User: What surface does this nanobody cover on its target, a transcriptional regulator from Actinomycetes?

Target sequence: MDAAPTPSLALEDQLCFALHRAARAVTRGYGPLLSRLGLTYPQYLVMLTLWQVEGDASAETDASTPDAGALGVGALRDRLGMDNGTITPLVRRLAGMGLVTRERDVRDERRVLVRLTDEGRALRASARTVPVDALTRIPLDVAERQVLMDQLNRITEAVGAR

Starting nanobody: QGQLVESGGGLVQPGGSLRLSCADAGSAFSISVLAWYRQAPGKERELVARIYPDGLTHYADFVKGRFTISRDNAKSTLYLQMNSLKPEDTAMYYCARLEIVGGEQITYWGQGTRVTVSA

Structure prediction before any mutation:
């Protein structure tokens, strides 16, 4: 007799709850690190994305491309897995803080381009310790972290494929 | 929650200078973003300047190089040096400490110090 176990309704057996709880715990642990930047975690993710985009543009041989160092709000939304109701207020708040600019794309008036200001660019140096300090809070070695990331990415691709 | 206490306000003629101070008893002073805000009569409170724990600064456009924000972490004191004052700088000035608590920005305010610039 090889009966499959009855699916558990116990909270501790629910994978989705484990993921939710872990994400919340990690994000809450960022609070002291993010106080140094004056950013909430979602705002920090937007800044990380823009710092990466500008860094990639600076490494290219022709930085005169019109969109070099900028990213559309729609692209930000898609990269971060957020909806418009979430990303738009985040970008507006960052602009109000003087860290980014928002401008209509002259080639497509439906697009809003987001670009770092000098102050937003300068904040990158203040943020350099956040990824390192955050990793010290997670009791996983480099190999274990890579396995976990691969597993999380597979889940995201499978659930989000539509 | 610490107490933020501003001082240094007063009456000054156009072109004059004042130095505002803010003493902060909060344990998070040295690791937090600090700011000066102002509120003129009939207007909304607005950012004047902020300073990060590592010394990076941001100034509102209307400052135009006239004000300098600074912090002394050893004395837990925030400063605003205000030069070339204009009548439109007349306002209540507030010290603020910005923290991220529970994933949200929480702002701790002082009670304010009045600056009046009049001929």
């Amino acid at each position: 007799m090889d009966a499959a176990p009855t699916p558990s309704l116990a909270l501790e057996d629910q994978l989705c709850f484990a993921l939710h709880r872990a994400a919340r715990a990690v994000t809450r642990g960022y609070g002291p690190l993010l106080s140094r930047l004056g950013l909430t975690y979602p705002q920090y993710l937007v800044m990380l994305t823009l710092w990466q985009v500008e860094g990639d543009a600076s490494a290219e041989t022709d930085a005169s491309t019109p969109d070099a160092g900028a990213l559309g709000v729609g692209a930000l939304r898609d990269r971060l897995g957020m909806d418009n109701g979430t990303i738009t207020p985040l970008v507006r708040r960052l602009a109000g803080m003087g860290l980014v600019t928002r401008e209509r794309d002259v080639r497509d008036e439906r697009r809003v381009l987001v670009r770092l200001t000098d102050e937003g660019r300068a904040l990158r140096a203040s943020a350099r310790t956040v990824p390192v300090d955050a990793l010290t809070r997670i009791p996983l070695d480099v190999a274990e972290r890579q396995v976990l990331m691969d597993q999380l990415n597979r889940i995201t691709e499978a659930v989000g494929a539509r | 929650q610490g107490q933020l206490v501003e001082s240094g306000g007063g009456l000054v003629q156009p072109g004059g200078s004042l130095r505002l101070s803010c003493a902060d008893a909060g344990s998070a002073f040295s690791i937090s973003v600090l700011a000066w805000y102002r509120q003129a009569p009939g207007k909304e409170r607005e950012l004047v300047a902020r300073i990060y724990p590592d010394g990076l600064t941001h100034y509102a456009d209307f400052v135009k190089g006239r004000f300098t924000i600074s912090r002394d972490n050893a004395k837990s004191t925030l400063y605003l040096q205000m030069n070339s004052l204009k009548p439109e700088d007349t306002a209540m000035y507030y010290c603020a400490r910005l923290e991220i608590v529970g994933g949200e920005q929480i702002t701790y305010w002082g009670q304010g110090t009045r600056v009046t610039v009049s001929a």

Advisor: It covers a mostly helical patch: the target's Ser35 to Leu37 and the loop that follows, Met97, and a helix face running from Glu119 to Ser126. Every structure and binding outcome here is a computer model's prediction, and none is measured. Residues are numbered sequentially along each chain, without an antibody numbering scheme.

User: What does alanine in place of the binder's His58 do?

Advisor: His58, in CDR2, rests against the target's Glu119 and hydrogen-bonds to it. Predicted binding is about the same with alanine, so the starting design stays. Ala58 still touches Glu119 without the hydrogen bond, while CDR3 trades some contacts for new ones at the target's Gly38. The bond seems dispensable, unless that shift compensates for it.

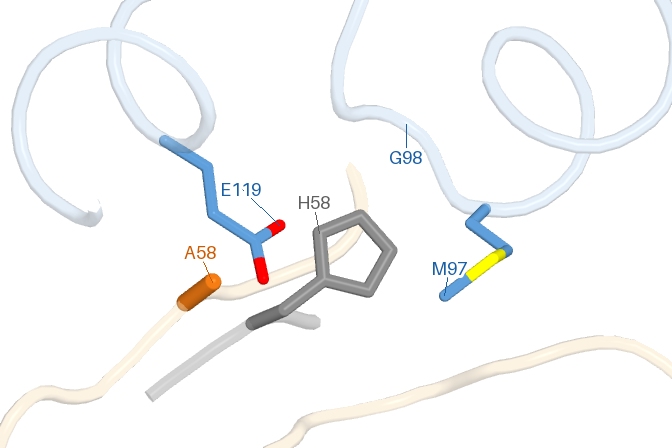
Alanine in place of His58, with the old side chain gray, the new one orange, and the target's Met97, Gly98 and Glu119 blue. Only one of the repeated predictions is pictured each time, with dashes for its possible hydrogen bonds; the discussion ignores those that don't recur across predictions.

User: And tryptophan in place of Gln105?

Advisor: This CDR3 glutamine only grazes the target's Gly38, Thr40 and Arg93. The mutation is predicted to weaken binding greatly and is dropped. The nanobody can no longer be placed reliably, perhaps because the bulky ring has no room beside the target's loop.

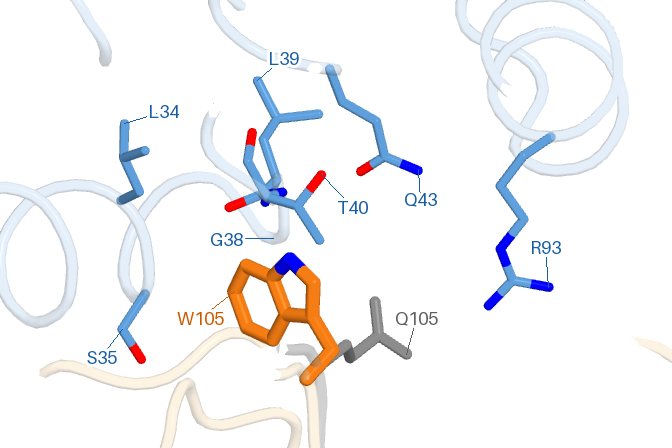
Tryptophan in place of Gln105, near the target's Gly38, Thr40, Gln43 and Arg93.

User: What about asparagine in place of Ser32?

Advisor: Ser32, in CDR1, brushes the target's Ser35. The prediction is essentially unchanged, and serine stays. Asparagine makes the same faint contact, which suggests that neither side chain contributes much.

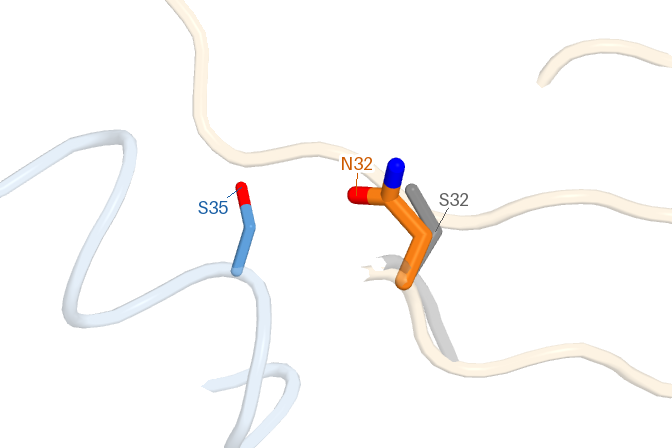
Asparagine in place of Ser32, beside the target's Ser35.

User: How does lysine in place of Arg50 fare?

Advisor: Arg50, in CDR2, lies against the target's Met97 and hydrogen-bonds to its backbone. This step is a predicted loss, so arginine remains. Lysine keeps the hydrogen bond and forms a salt bridge with the target's Glu119, but gives up the packing against Met97. Arginine's broad, flat tip may cover this spot better.

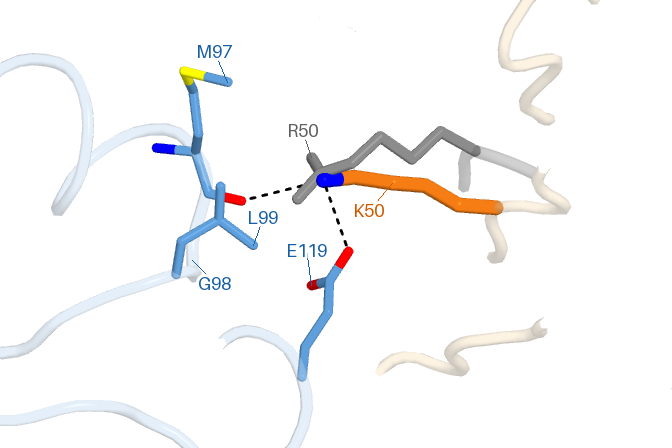
Lysine in place of Arg50, with the target's Met97 and Glu119.

User: What happens with aspartate in place of Tyr52?

Advisor: This CDR2 tyrosine sits against the target's Leu37 and Leu123. The predicted loss is large, and the mutation is set aside. No dependable bound arrangement emerges, plausibly because a short, charged side chain is a poor partner for two leucines.

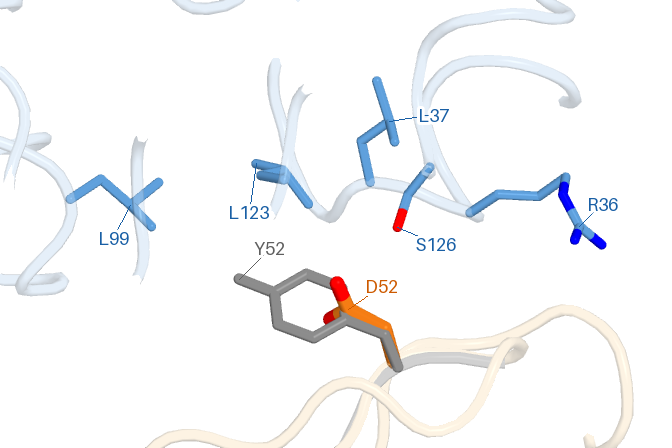
Aspartate in place of Tyr52, overlaid on the earlier design's pose near the target's Leu37 and Leu123.

User: And proline in place of Val33?

Advisor: Val33, in CDR1, skims the target from Ser35 to Gly38. Proline is predicted to strengthen binding, making this the best design so far. It settles against the target's Arg36, Leu37 and Gly38, and its rigid ring probably suits the place where that helix ends.

The binder's Leu98, Ile100 and Gln105 also gain contacts with Gly38. Meanwhile Arg50 stops packing against the target's Met97, and Ile100 leaves the target's Gly31 and Leu34.

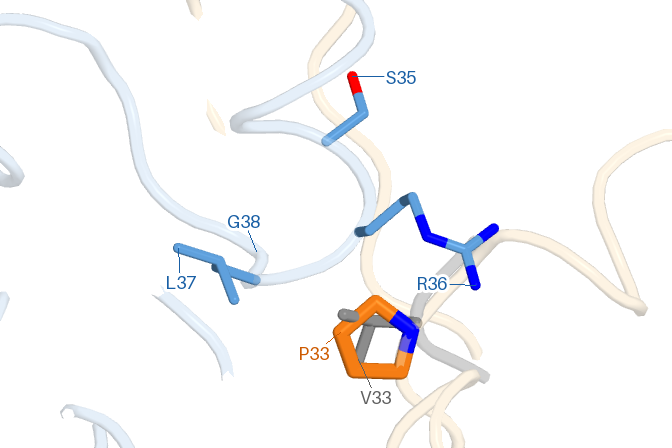
Proline in place of Val33, alongside the target's Ser35 to Gly38.

User: With Pro33 carried forward, what about aspartate in place of Tyr52 together with phenylalanine in place of Thr107?

Advisor: Tyr52 now touches and hydrogen-bonds to the target's Glu119 as well as meeting both leucines. Thr107, in CDR3, has no lasting target contact. Together the mutations are predicted to weaken binding sharply, and neither is kept. The modelled complex is too uncertain to read. Aspartate could explain the loss, given its earlier result, but the phenylalanine's own effect is unknown.

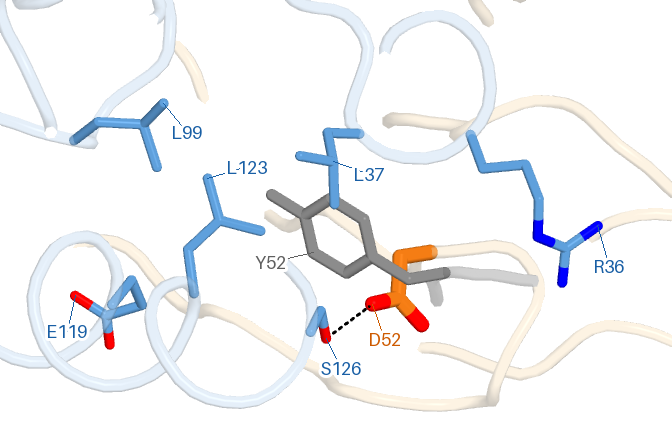
Aspartate in place of Tyr52, with the target's Leu37, Glu119 and Leu123.

User: What does lysine in place of Tyr52 give?

Advisor: It replaces the same ring between the target's Leu37, Leu123 and Glu119. A large predicted loss follows, so tyrosine stays. Lysine could in principle pair with the glutamate, but no credible pose appears. A flexible, charged chain probably cannot stand in for the ring.

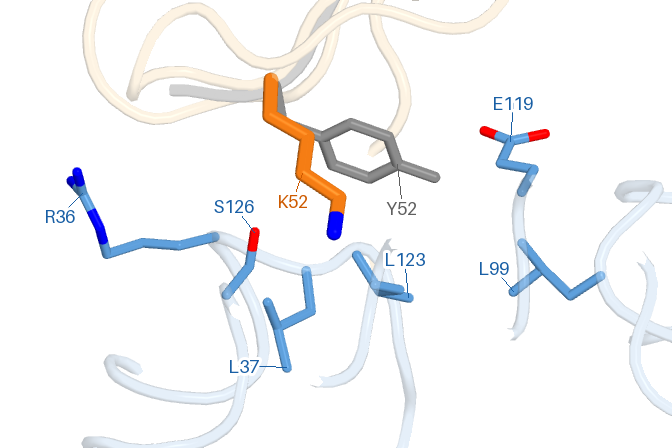
Lysine in place of Tyr52, overlaid on the earlier design's pose near the target's Leu37, Glu119 and Leu123.

User: How about asparagine in place of Gln105?

Advisor: In the best design so far, Gln105 hydrogen-bonds to the target's Gln43, Arg93 and Gly38 backbone, and leans on Arg93. This step brings a predicted gain and is carried forward. Asparagine keeps those partners, though a bond from its own backbone to Arg93 is absent, and the binder's Ile100 picks up the target's Thr40. The shorter amide may let CDR3 sit closer.

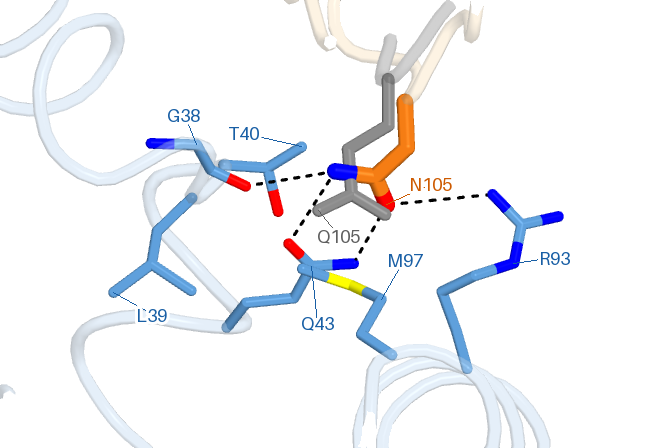
Asparagine in place of Gln105, among the target's Gly38, Thr40, Gln43 and Arg93.

User: And alanine in place of Pro33?

Advisor: Pro33 currently presses against the target's Arg36 and Gly38. Binding is predicted to weaken greatly, so proline is retained. The variant has no trustworthy placement. A lone methyl group may fill too little space, or restrain the backbone too little, compared with proline or valine.

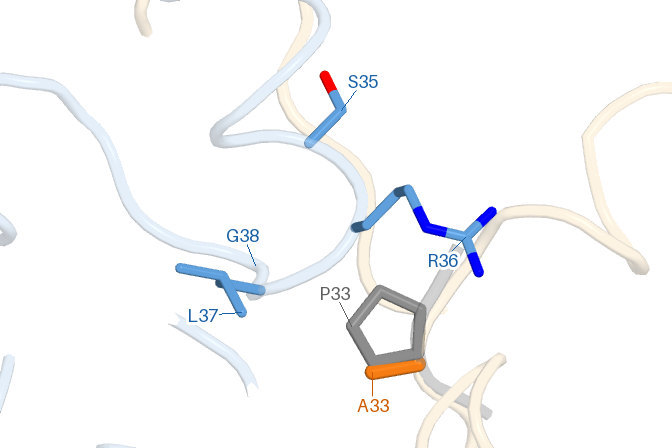
Alanine in place of Pro33, next to the target's Arg36, Leu37 and Gly38.

User: What comes of tyrosine in place of His58?

Advisor: His58 now simply rests on the target's Glu119. The result is a predicted loss, and histidine stays. Tyrosine reaches the target's Asp118 as well as Glu119, so the contacts alone do not explain the decline.

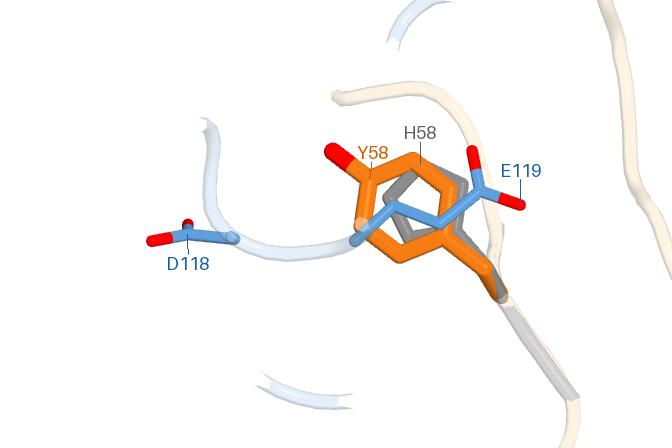
Tyrosine in place of His58, by the target's Asp118 and Glu119.

User: What about tryptophan in place of Ile31 along with methionine in place of Tyr52?

Advisor: Ile31, in CDR1, lightly brushes the target's Ser35 and Arg36, while Tyr52 lies against Leu37 and Leu123 and hydrogen-bonds to Glu119. The pair gives a large predicted loss and is dropped. No reliable complex results. Methionine lacks tyrosine's ring and hydroxyl, and tryptophan may crowd CDR1, but this step cannot separate the two effects.

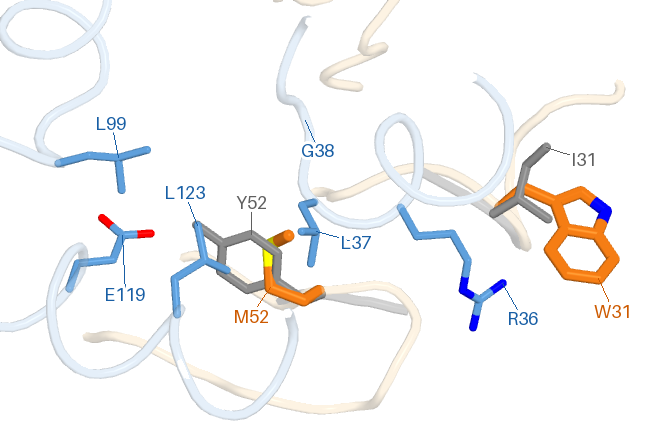
Methionine in place of Tyr52 and tryptophan in place of Ile31, overlaid on the earlier design's pose near the target's Arg36, Leu37, Glu119 and Leu123.

User: And arginine in place of His58?

Advisor: The histidine's partner is again the target's Glu119. Arginine is predicted to weaken binding and is not kept. That is despite touching the target's Glu119 and Asp118 and forming a salt bridge with the latter. Since tyrosine also loses and alanine is tolerated in the starting design, extra bulk may be the problem.

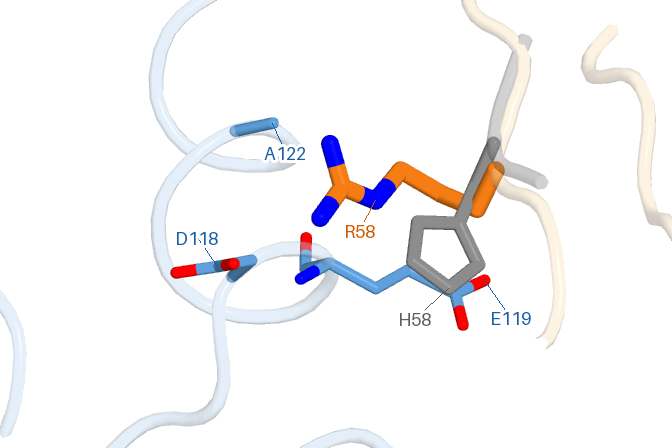
Arginine in place of His58, near the target's Asp118, Glu119 and Ala122.

User: With both Pro33 and Asn105 present, how does aspartate in place of Tyr52 fare?

Advisor: The tyrosine still meets the target's two leucines and bonds to Glu119. Once more the predicted loss is large, and tyrosine stays. The pose is unresolved, so the gains elsewhere apparently cannot make up for this change.

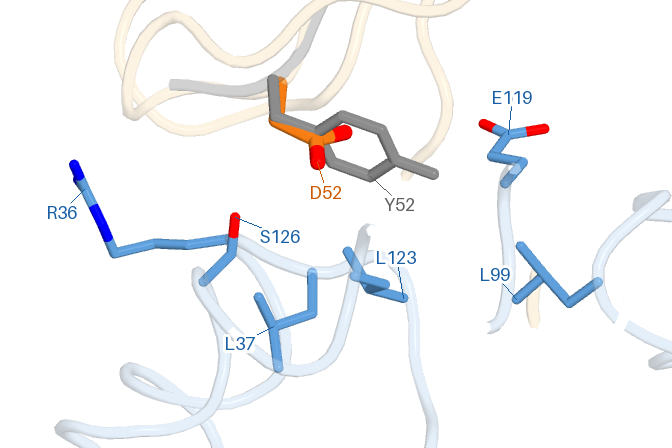
Aspartate in place of Tyr52, overlaid on the earlier design's pose beside the target's Leu37, Glu119 and Leu123.

User: And asparagine in place of Tyr52?

Advisor: The same contacts with the target's Leu37, Leu123 and Glu119 are involved. Asparagine is predicted to weaken binding greatly and is discarded. It yields no convincing placement despite being neutral, which suggests that charge is not the whole explanation for aspartate's result.

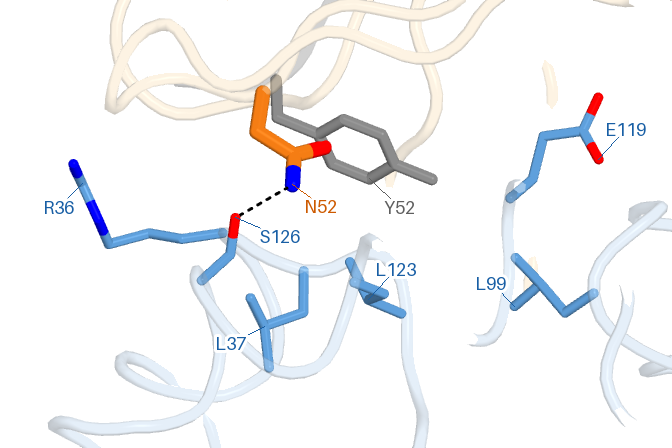
Asparagine in place of Tyr52, with the target's Leu37, Glu119 and Leu123.

User: What does phenylalanine in place of Tyr52 do?

Advisor: Tyrosine offers its ring to the target's leucines and its hydroxyl to Glu119. Even this small mutation brings a large predicted loss and is not kept. The bound arrangement becomes uncertain. Only the hydroxyl is missing, so it probably matters, perhaps by anchoring the ring through Glu119.

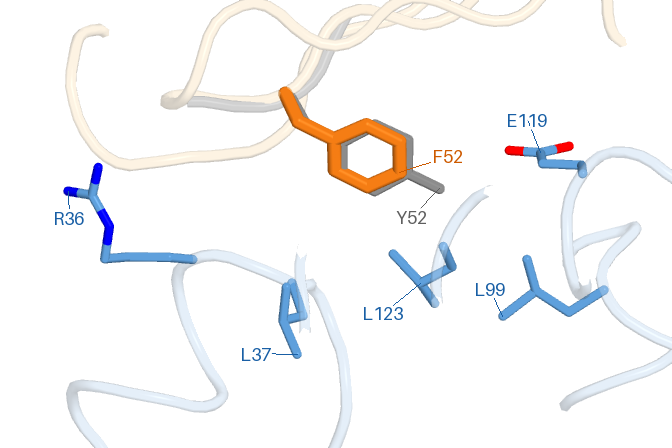
Phenylalanine in place of Tyr52, near the target's Leu37, Glu119 and Leu123.

User: And threonine in place of Ile31 together with histidine in place of Leu98?

Advisor: Ile31 grazes the target's Ser35 and Arg36, and Leu98, in CDR3, rests on the target's Gly38. The pair is predicted to strengthen binding, and both are carried forward. Thr31 makes the same faint contacts, and His98 has no consistent partner on the target. The contacts do not explain the gain, and neither mutation can be credited alone.

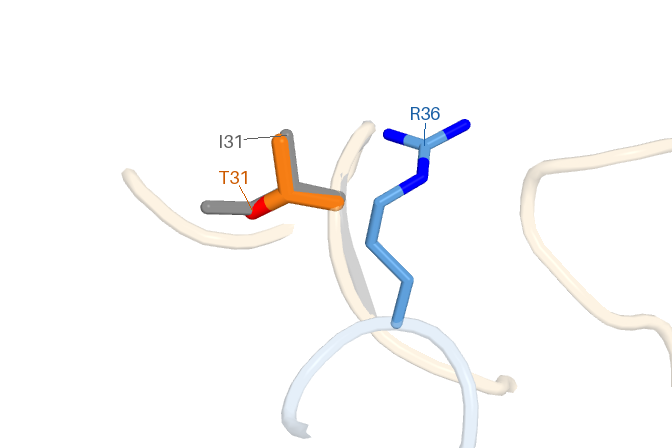
Threonine in place of Ile31, beside the target's Arg36.

User: Which design is best overall?

Advisor: The one combining Thr31, Pro33, His98 and Asn105. It is predicted to bind far better than the start, with a confidently modelled interface.

Final nanobody: QGQLVESGGGLVQPGGSLRLSCADAGSAFSTSPLAWYRQAPGKERELVARIYPDGLTHYADFVKGRFTISRDNAKSTLYLQMNSLKPEDTAMYYCARHEIVGGENITYWGQGTRVTVSA

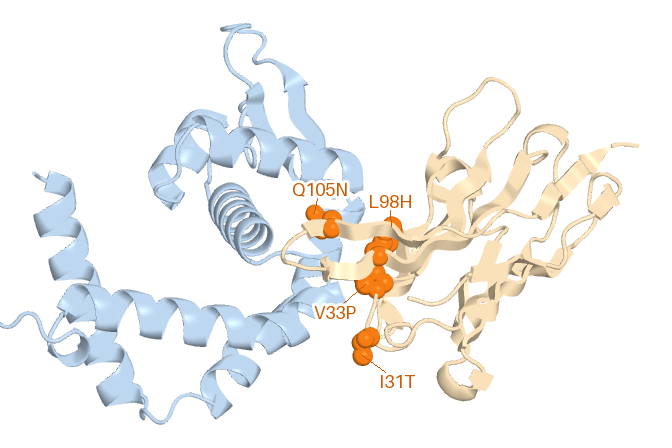
The whole final complex, with the target pale blue, the binder pale orange, and the side chains that differ from the start as orange spheres.

User: What does this target want from a binder?

Advisor: The predictions favor tyrosine at binder position 52, against the target's Leu37 and Leu123 and bonded to Glu119. They favor proline at 33, against the target's Arg36 to Gly38, and a short amide at 105, bonding to the target's Gly38 backbone, Gln43 and Arg93. At 50 they prefer arginine to lysine, and in the final design it forms a salt bridge with the target's Glu119.

Other contacts persist without being varied: the binder's Pro53 meets the target's Arg36, Asp54 bonds to Ser126, Leu56 covers Ala122 and Leu123, and Ile100 lies along the target's loop.

The predictions argue against replacing Tyr52, even with phenylalanine, shrinking position 33 to alanine, putting tryptophan at 105, or enlarging His58 to tyrosine or arginine. An added salt bridge alone is no assurance of a predicted gain.